The target is a bacterial chemotaxis phosphatase CheX-like domain-containing protein. Its site combines parts of helices with loops that present two phenylalanines, acidic side chains and backbone groups open to hydrogen bonding.

Target sequence: MSEKRILEQLESVTFKILADMFFLFPEEIKDINLPKEIFEGKISINSENKINLRFFISQKLAKTMAENFMGEVVSEDEINEVIKEFVNMIGGNFIARIDPEGKKKLDLPYVTKTKTINLVPDLKKYEIEGEFFAFTIERE

Starting binder, a 64-residue minibinder: MKDYENMTKKELRKELKIELKDDLVFLRKFMNENSEDEEIQKSVKELMEEGLAMFYEIMDLIDA

Predicted structure:
């Protein structure tokens, strides 16, 4: 499967999960200001070549995602857990599309805050309700 | 009324997305407030699914 095709599959899964579980509908955009602080969600797929799925979400958007998902006001810890679940749902659905025979393994998700997003190359960037959302695929 | 003639398909899609999200969030909150009522749970889930399906149909028509 081509790199372009793989990225399209990840975008498709990401959009479906955002719509179905979080009620959010991204718009692709070239020019959006990078936030100073960002939640990073990451999940890895282990195979011959390790694949890292990395998601970058403004703090305000992460709170909105968690509130939409939970249906109520959320704490900081709950925001972290919802972002972990978000990347886990995407990882599981993505691996099902690219590895239908079940030969690859999904690692546990993790979430951190970062200020270094300007060092991440080749981001797919989106706007969701005026907020920054992006992802990238890294191969080892 | 400033400007319906200058609103692009992209701007119309954005407006519809916000309205759908607001409706779906309201419905989820309604389900949470009625968590012990199985008929409400079933009916509202069906309504949310129908709303999403209609949204995608409308998006296809806009893009056509």

The binder's first helix runs past target F23, F25, E27, E129 and the stretch from N68 to G71, while its second helix also meets both phenylalanines. All structures and binding outcomes here are computational estimates, and none has been measured. Replacements always refer to the binder, and each trial modifies the current lead, initially the starting design.

Where does K10Y+L24R stand against the current lead in predicted binding? In the first helix, K10 has no steady target contact and L24 rests on target F23. The variant falls behind. It has no reliable pose, but putting a charge where leucine covered an aromatic ring is a plausible cause.

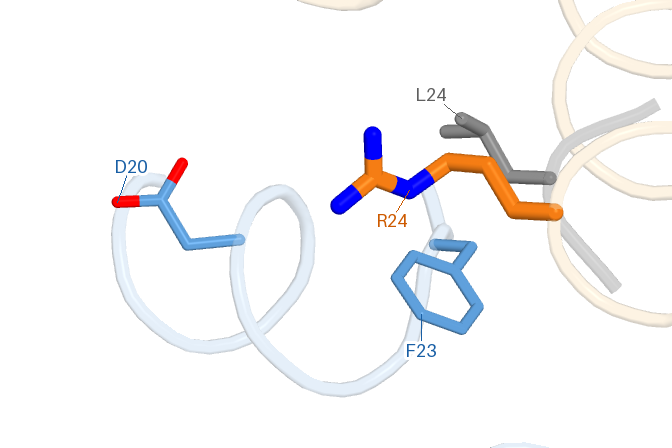
L24R near target D20 and F23, with the old side chain gray, the new one orange and target residues blue. Each close-up shows one of several predicted models, with close polar atoms joined by dashes; some don't hold up in repeat predictions, and the text doesn't count them.

Following K10I+R13H, how does modelled binding compare? K10 makes no lasting contact, and R13, also in the first helix, only grazes target E27. The variant is predicted to bind worse, and its placement is uncertain. Losing positive charge near an acidic loop may matter, though such sparse contacts explain little.

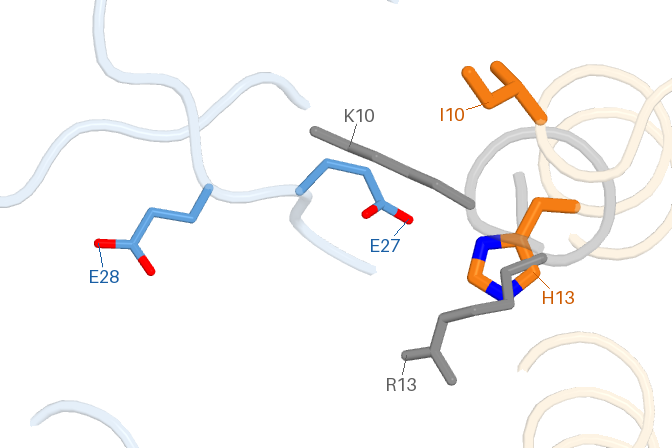
R13H and K10I, with target E27 and E28.

If we make K10R+K17I+N32D, do we lose predicted affinity? Besides the noncontacting K10, this replaces K17, which lies on target F25 and forms a salt bridge with E27, and N32, which hydrogen-bonds to the target backbone at M70 and G71. Yes, it falls, and no dependable pose emerges. Isoleucine cannot form a salt bridge and aspartate lacks asparagine's hydrogen-bond donor, so either could be responsible.

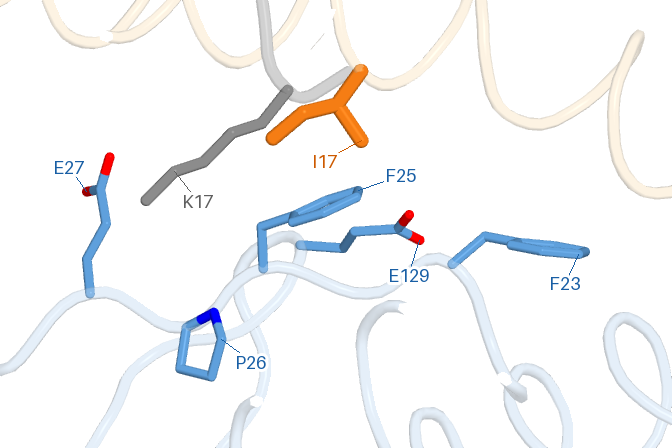
K17I beside target F25, P26 and E27.

What happens to predicted binding with K21R+D23A? Binder K21 leans on target F23 and pairs with E129, while its helix neighbor D23 has no steady contact. Binding probably improves greatly, and this becomes the current lead. R21 keeps both interactions, and A23 stays off the target. Elsewhere, R13 gains a salt bridge to target E27, V25 reaches F23 and R28 reaches F69. Arginine's broad charged tip may suit E129, and alanine may steady the helix, but their contributions cannot be separated.

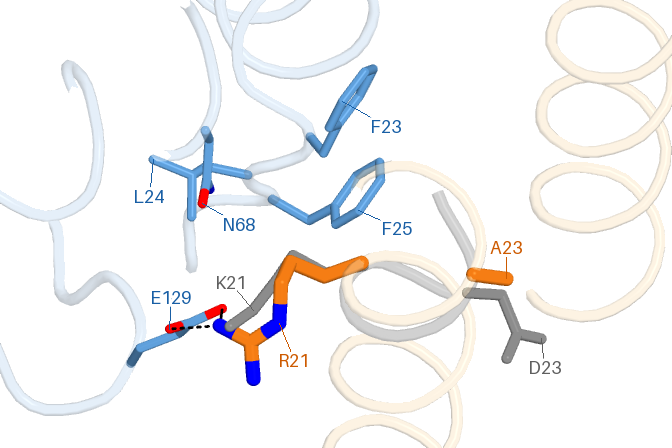
K21R and D23A, with target F23, F25 and E129.

Is L24R+V25P a gain-of-affinity change in the model? Both binder residues touch target F23, and V25 also meets N68. No, predicted affinity drops sharply, with no trustworthy pose. Arginine again puts charge by the ring, and proline probably disrupts the helix at the heart of the interface.

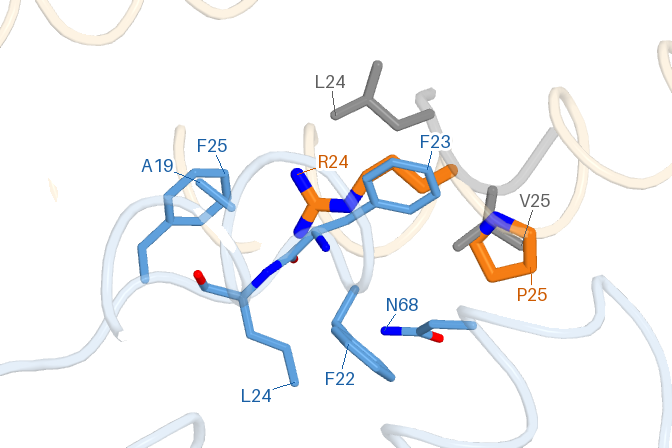
L24R and V25P laid onto the earlier design's pose, near target F23, F25 and N68.

Where does I18L+M31E stand in predicted binding? Neither first-helix residue holds a steady target contact. The variant comes out ahead and becomes the current lead. L18 now sits against target E129 and E31 makes no contact, while V25 loses its contact with F23 and R28 its packing against G71. Leucine may help support the neighboring salt bridge, although glutamate could also contribute by making the helix surface more polar.

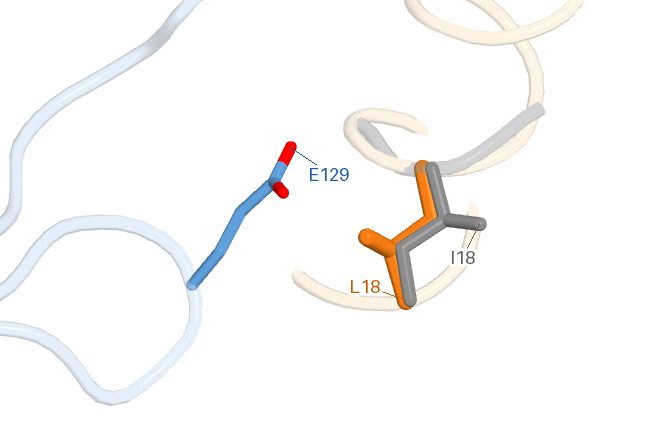
I18L beside target E129.

Following L20T+M54A+Y56D, how does modelled binding compare? L20 lies against target F25. On the second helix, M54 has no steady contact and Y56 just brushes target A19 and F25. The variant is predicted to bind better, so all three replacements are carried forward. T20 still meets F25, probably through its methyl group, while A54 and D56 make no lasting contact. The contacts do not explain the gain.

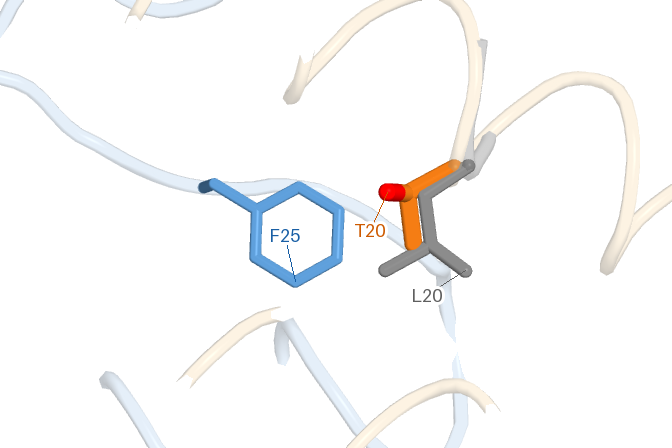
L20T beside target F25.

If we make S35P+M48K, do we lose predicted affinity? S35 sits in a binder loop off the interface, and M48, on the second helix, touches target F23. No, it is about the same, and the lead stays. P35 makes no contact, K48 still touches F23, and R28 adds contacts with target M21, F69 and G71. Lysine's hydrocarbon stem can probably stand in for methionine while its charge reaches water.

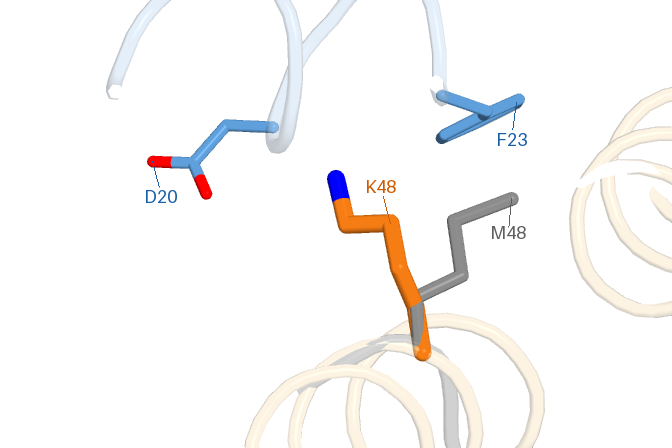
M48K near target D20 and F23.

What happens to predicted binding with F30I+M48K? F30, in the first helix, has no steady target contact, and M48 rests on target F23. Binding probably stays level, so neither replacement is kept. I30 remains off the target and K48 preserves the ring contact. V25 regains F23 and R28 adds contacts with M21 and F69, without evident benefit.

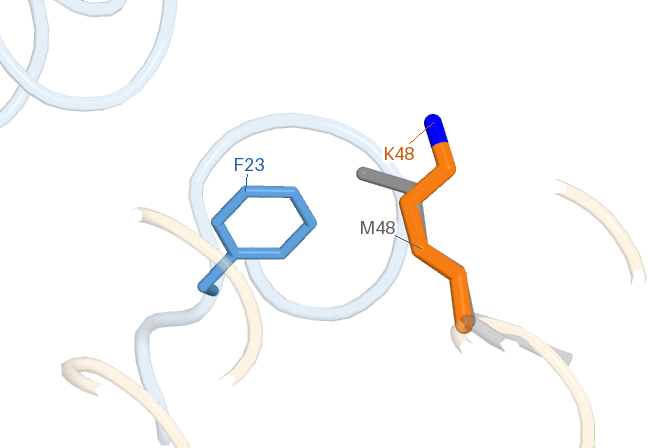
M48K beside target F23.

Is L24H+F55T a gain-of-affinity change in the model? Binder L24 covers target F23, and F55, on the second helix, lies against target F25. No, it greatly reduces predicted affinity, leaving the pose unresolved. Both rings face more polar partners, and threonine is much smaller than phenylalanine, so lost hydrophobic packing is the likely cause.

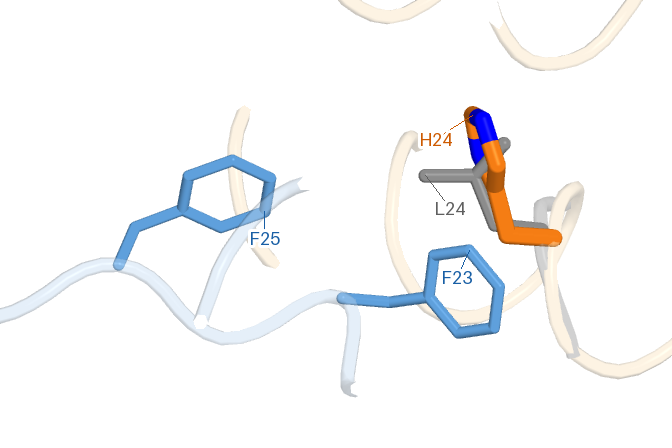
L24H near target F23 and F25.

Where does R21V+R28H stand in predicted binding? Both arginines flank target F23, with R21 pairing with E129 and R28 hydrogen-bonding to the backbone of N68 and F69. It lands far behind and cannot be placed with confidence. Valine has no charge and histidine has less reach, so both polar anchors are probably compromised.

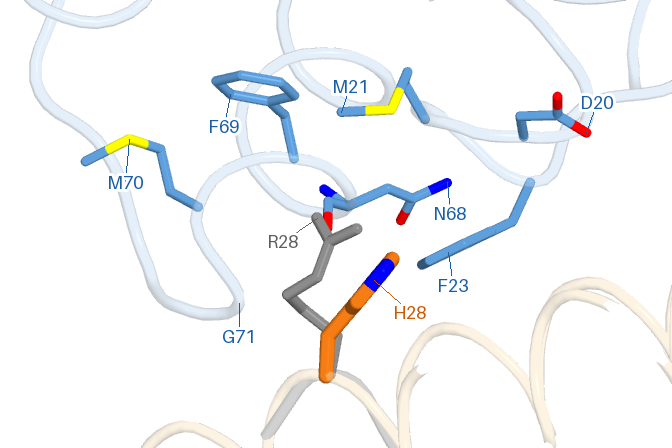
R28H laid onto the earlier design's pose, near target F23, N68 and F69.

Following R28F+N32Q, how does modelled binding compare? R28 touches target F23 and bonds to the N68 and F69 backbone, while N32, a helical turn along, bonds to that of M70. The variant is predicted to bind far worse, with no settled pose. Phenylalanine's ring cannot donate those hydrogen bonds, and glutamine's extra length may misplace its amide.

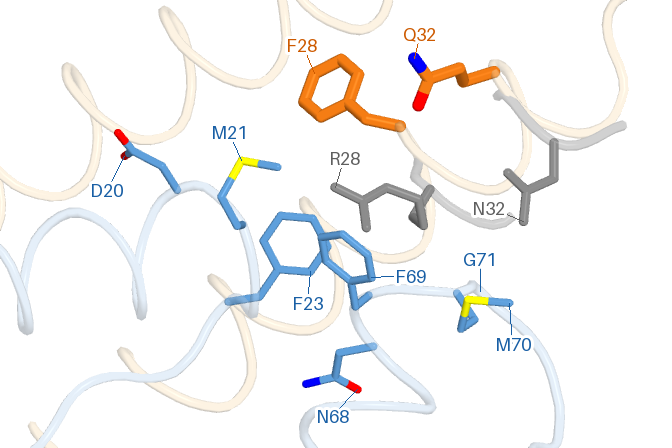
R28F and N32Q laid onto the earlier design's pose, near target F23, N68, F69 and M70.

If we make L24P+K29R, do we lose predicted affinity? Binder L24 sits on target F23, and K29 on target G71. Yes, it falls steeply, and the model finds no convincing pose. Lysine to arginine is conservative, so suspicion falls on proline, which removes leucine's bulk and tends to break helices.

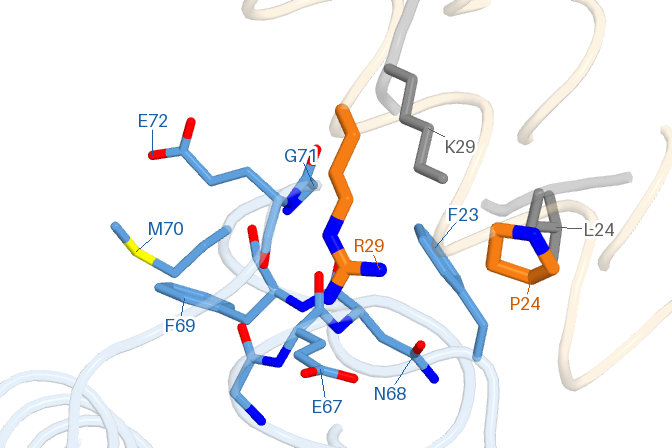
K29R and L24P laid onto the earlier design's pose, near target F23 and G71.

What happens to predicted binding with K17I+R21A? K17 lies along target F25, bonds to its backbone and pairs with E27, while R21 touches F23 and pairs with E129. Binding probably deteriorates severely. No pose is reliable, but neither new side chain can form a salt bridge, which suggests that these acids need positive partners.

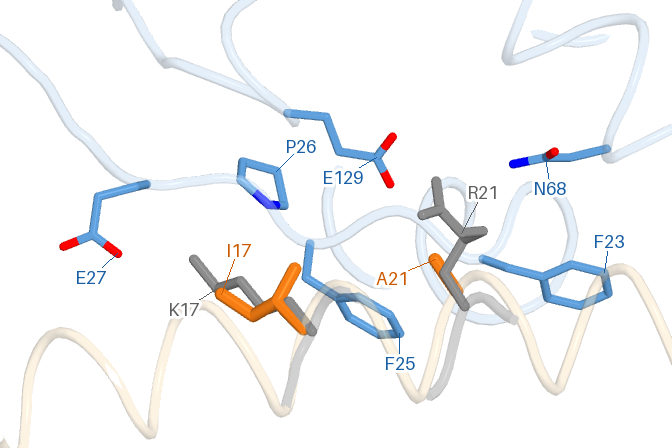
K17I and R21A laid onto the earlier design's pose, near target F23, F25, E27 and E129.

Is T20L+L24G a gain-of-affinity change in the model? Binder T20 touches target F25, and L24 touches target F23. No, predicted affinity is much lower. L20 still meets F25, but G24 hardly reaches F23, and new contacts from K17 to E27 and R28 to M21 do not compensate. Earlier leads carried leucine at 20, so glycine is the likelier cause, uncovering the ring and loosening the helix.

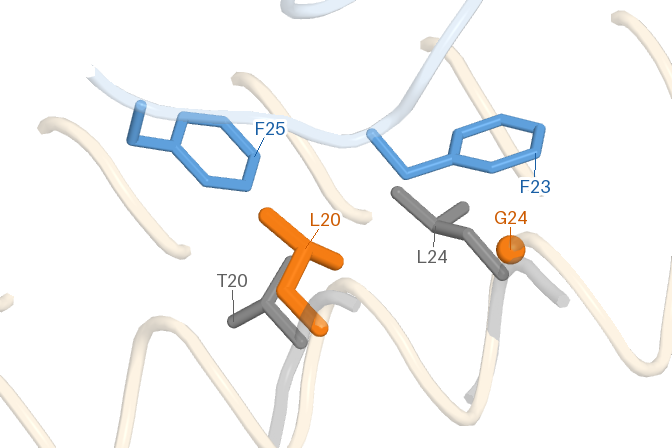
T20L and L24G, with target F23 and F25.

Where does F30I+M48K+I58A stand in predicted binding? M48 contacts target F23, whereas F30 and the second helix's I58 have no steady contact. It is level with the current lead, which stays. K48 again meets F23, and I30 and A58 remain off the target, so the interface is probably little disturbed.

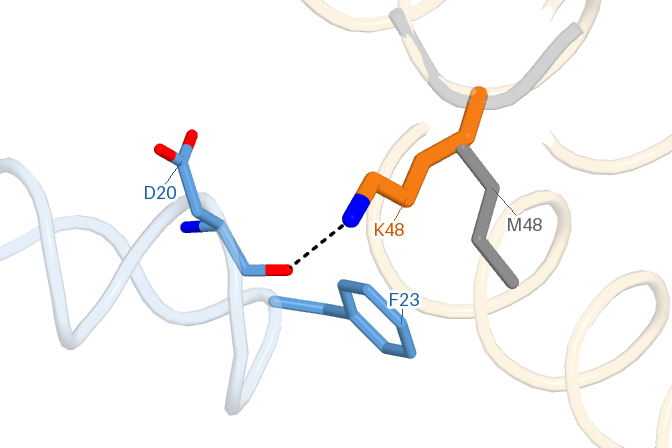
M48K with target D20 and F23.

Following K17L+F55W, how does modelled binding compare? Both binder residues lie on target F25, and K17 also bonds to its backbone and pairs with E27. The variant is predicted to bind far worse. L17 keeps only the packing, while W55 spreads across target A19, F23, L24 and F25. Binder K14 takes up a salt bridge to E27 and R28 bonds to M21, but R13 loses E27, L18 loses E129 and T20 loses F25. Tryptophan may crowd the helices out of position, or the missing lysine may be decisive. Broader contact at one position does not ensure a better interface.

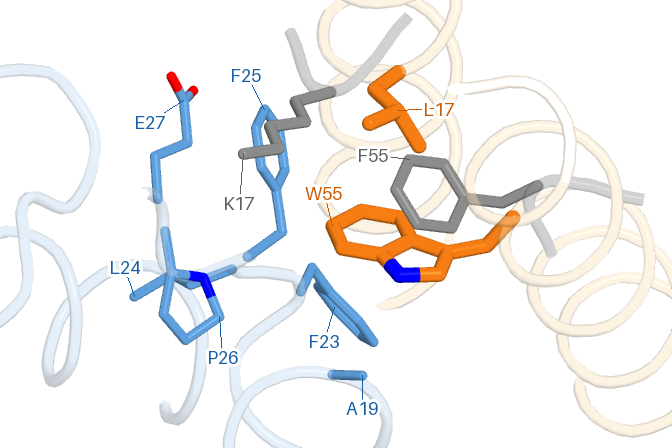
F55W and K17L, with target A19, F23, L24, F25 and E27.

The best design overall carries K21R+D23A, I18L+M31E and L20T+M54A+Y56D. It has a confidently modelled interface and is predicted to bind far better than the start.

Final binder: MKDYENMTKKELRKELKLETRDALVFLRKFENENSEDEEIQKSVKELMEEGLAAFDEIMDLIDA

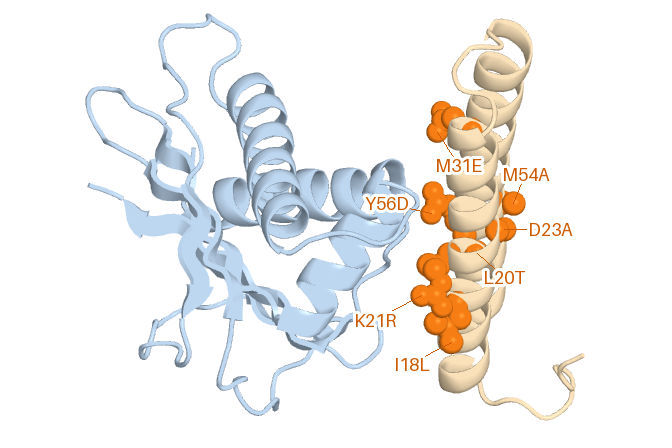
The whole final complex, with the target pale blue, the binder pale orange and side chains that differ from the start as orange spheres.

The predictions favor hydrophobic cover for target F23 and F25, supplied by binder L24, L52 and F55. Position 20 accommodates threonine or leucine, and position 48 methionine or lysine. Around this core they favor long, positive side chains: R13 and K17 for target E27, and R21 for E129, with L18 alongside. The target backbone from N68 to M70 appears to want hydrogen-bond donors of suitable reach, here R28 and N32.

They disfavor charged, polar or tiny residues at binder position 24, proline in the contacting helix, loss of positive charge at 17 or 21, and replacing R28 with a ring. Neither threonine nor tryptophan at 55 appears in a favored variant. Because every trial combines replacements, these preferences are inferences, strongest where different variants point the same way.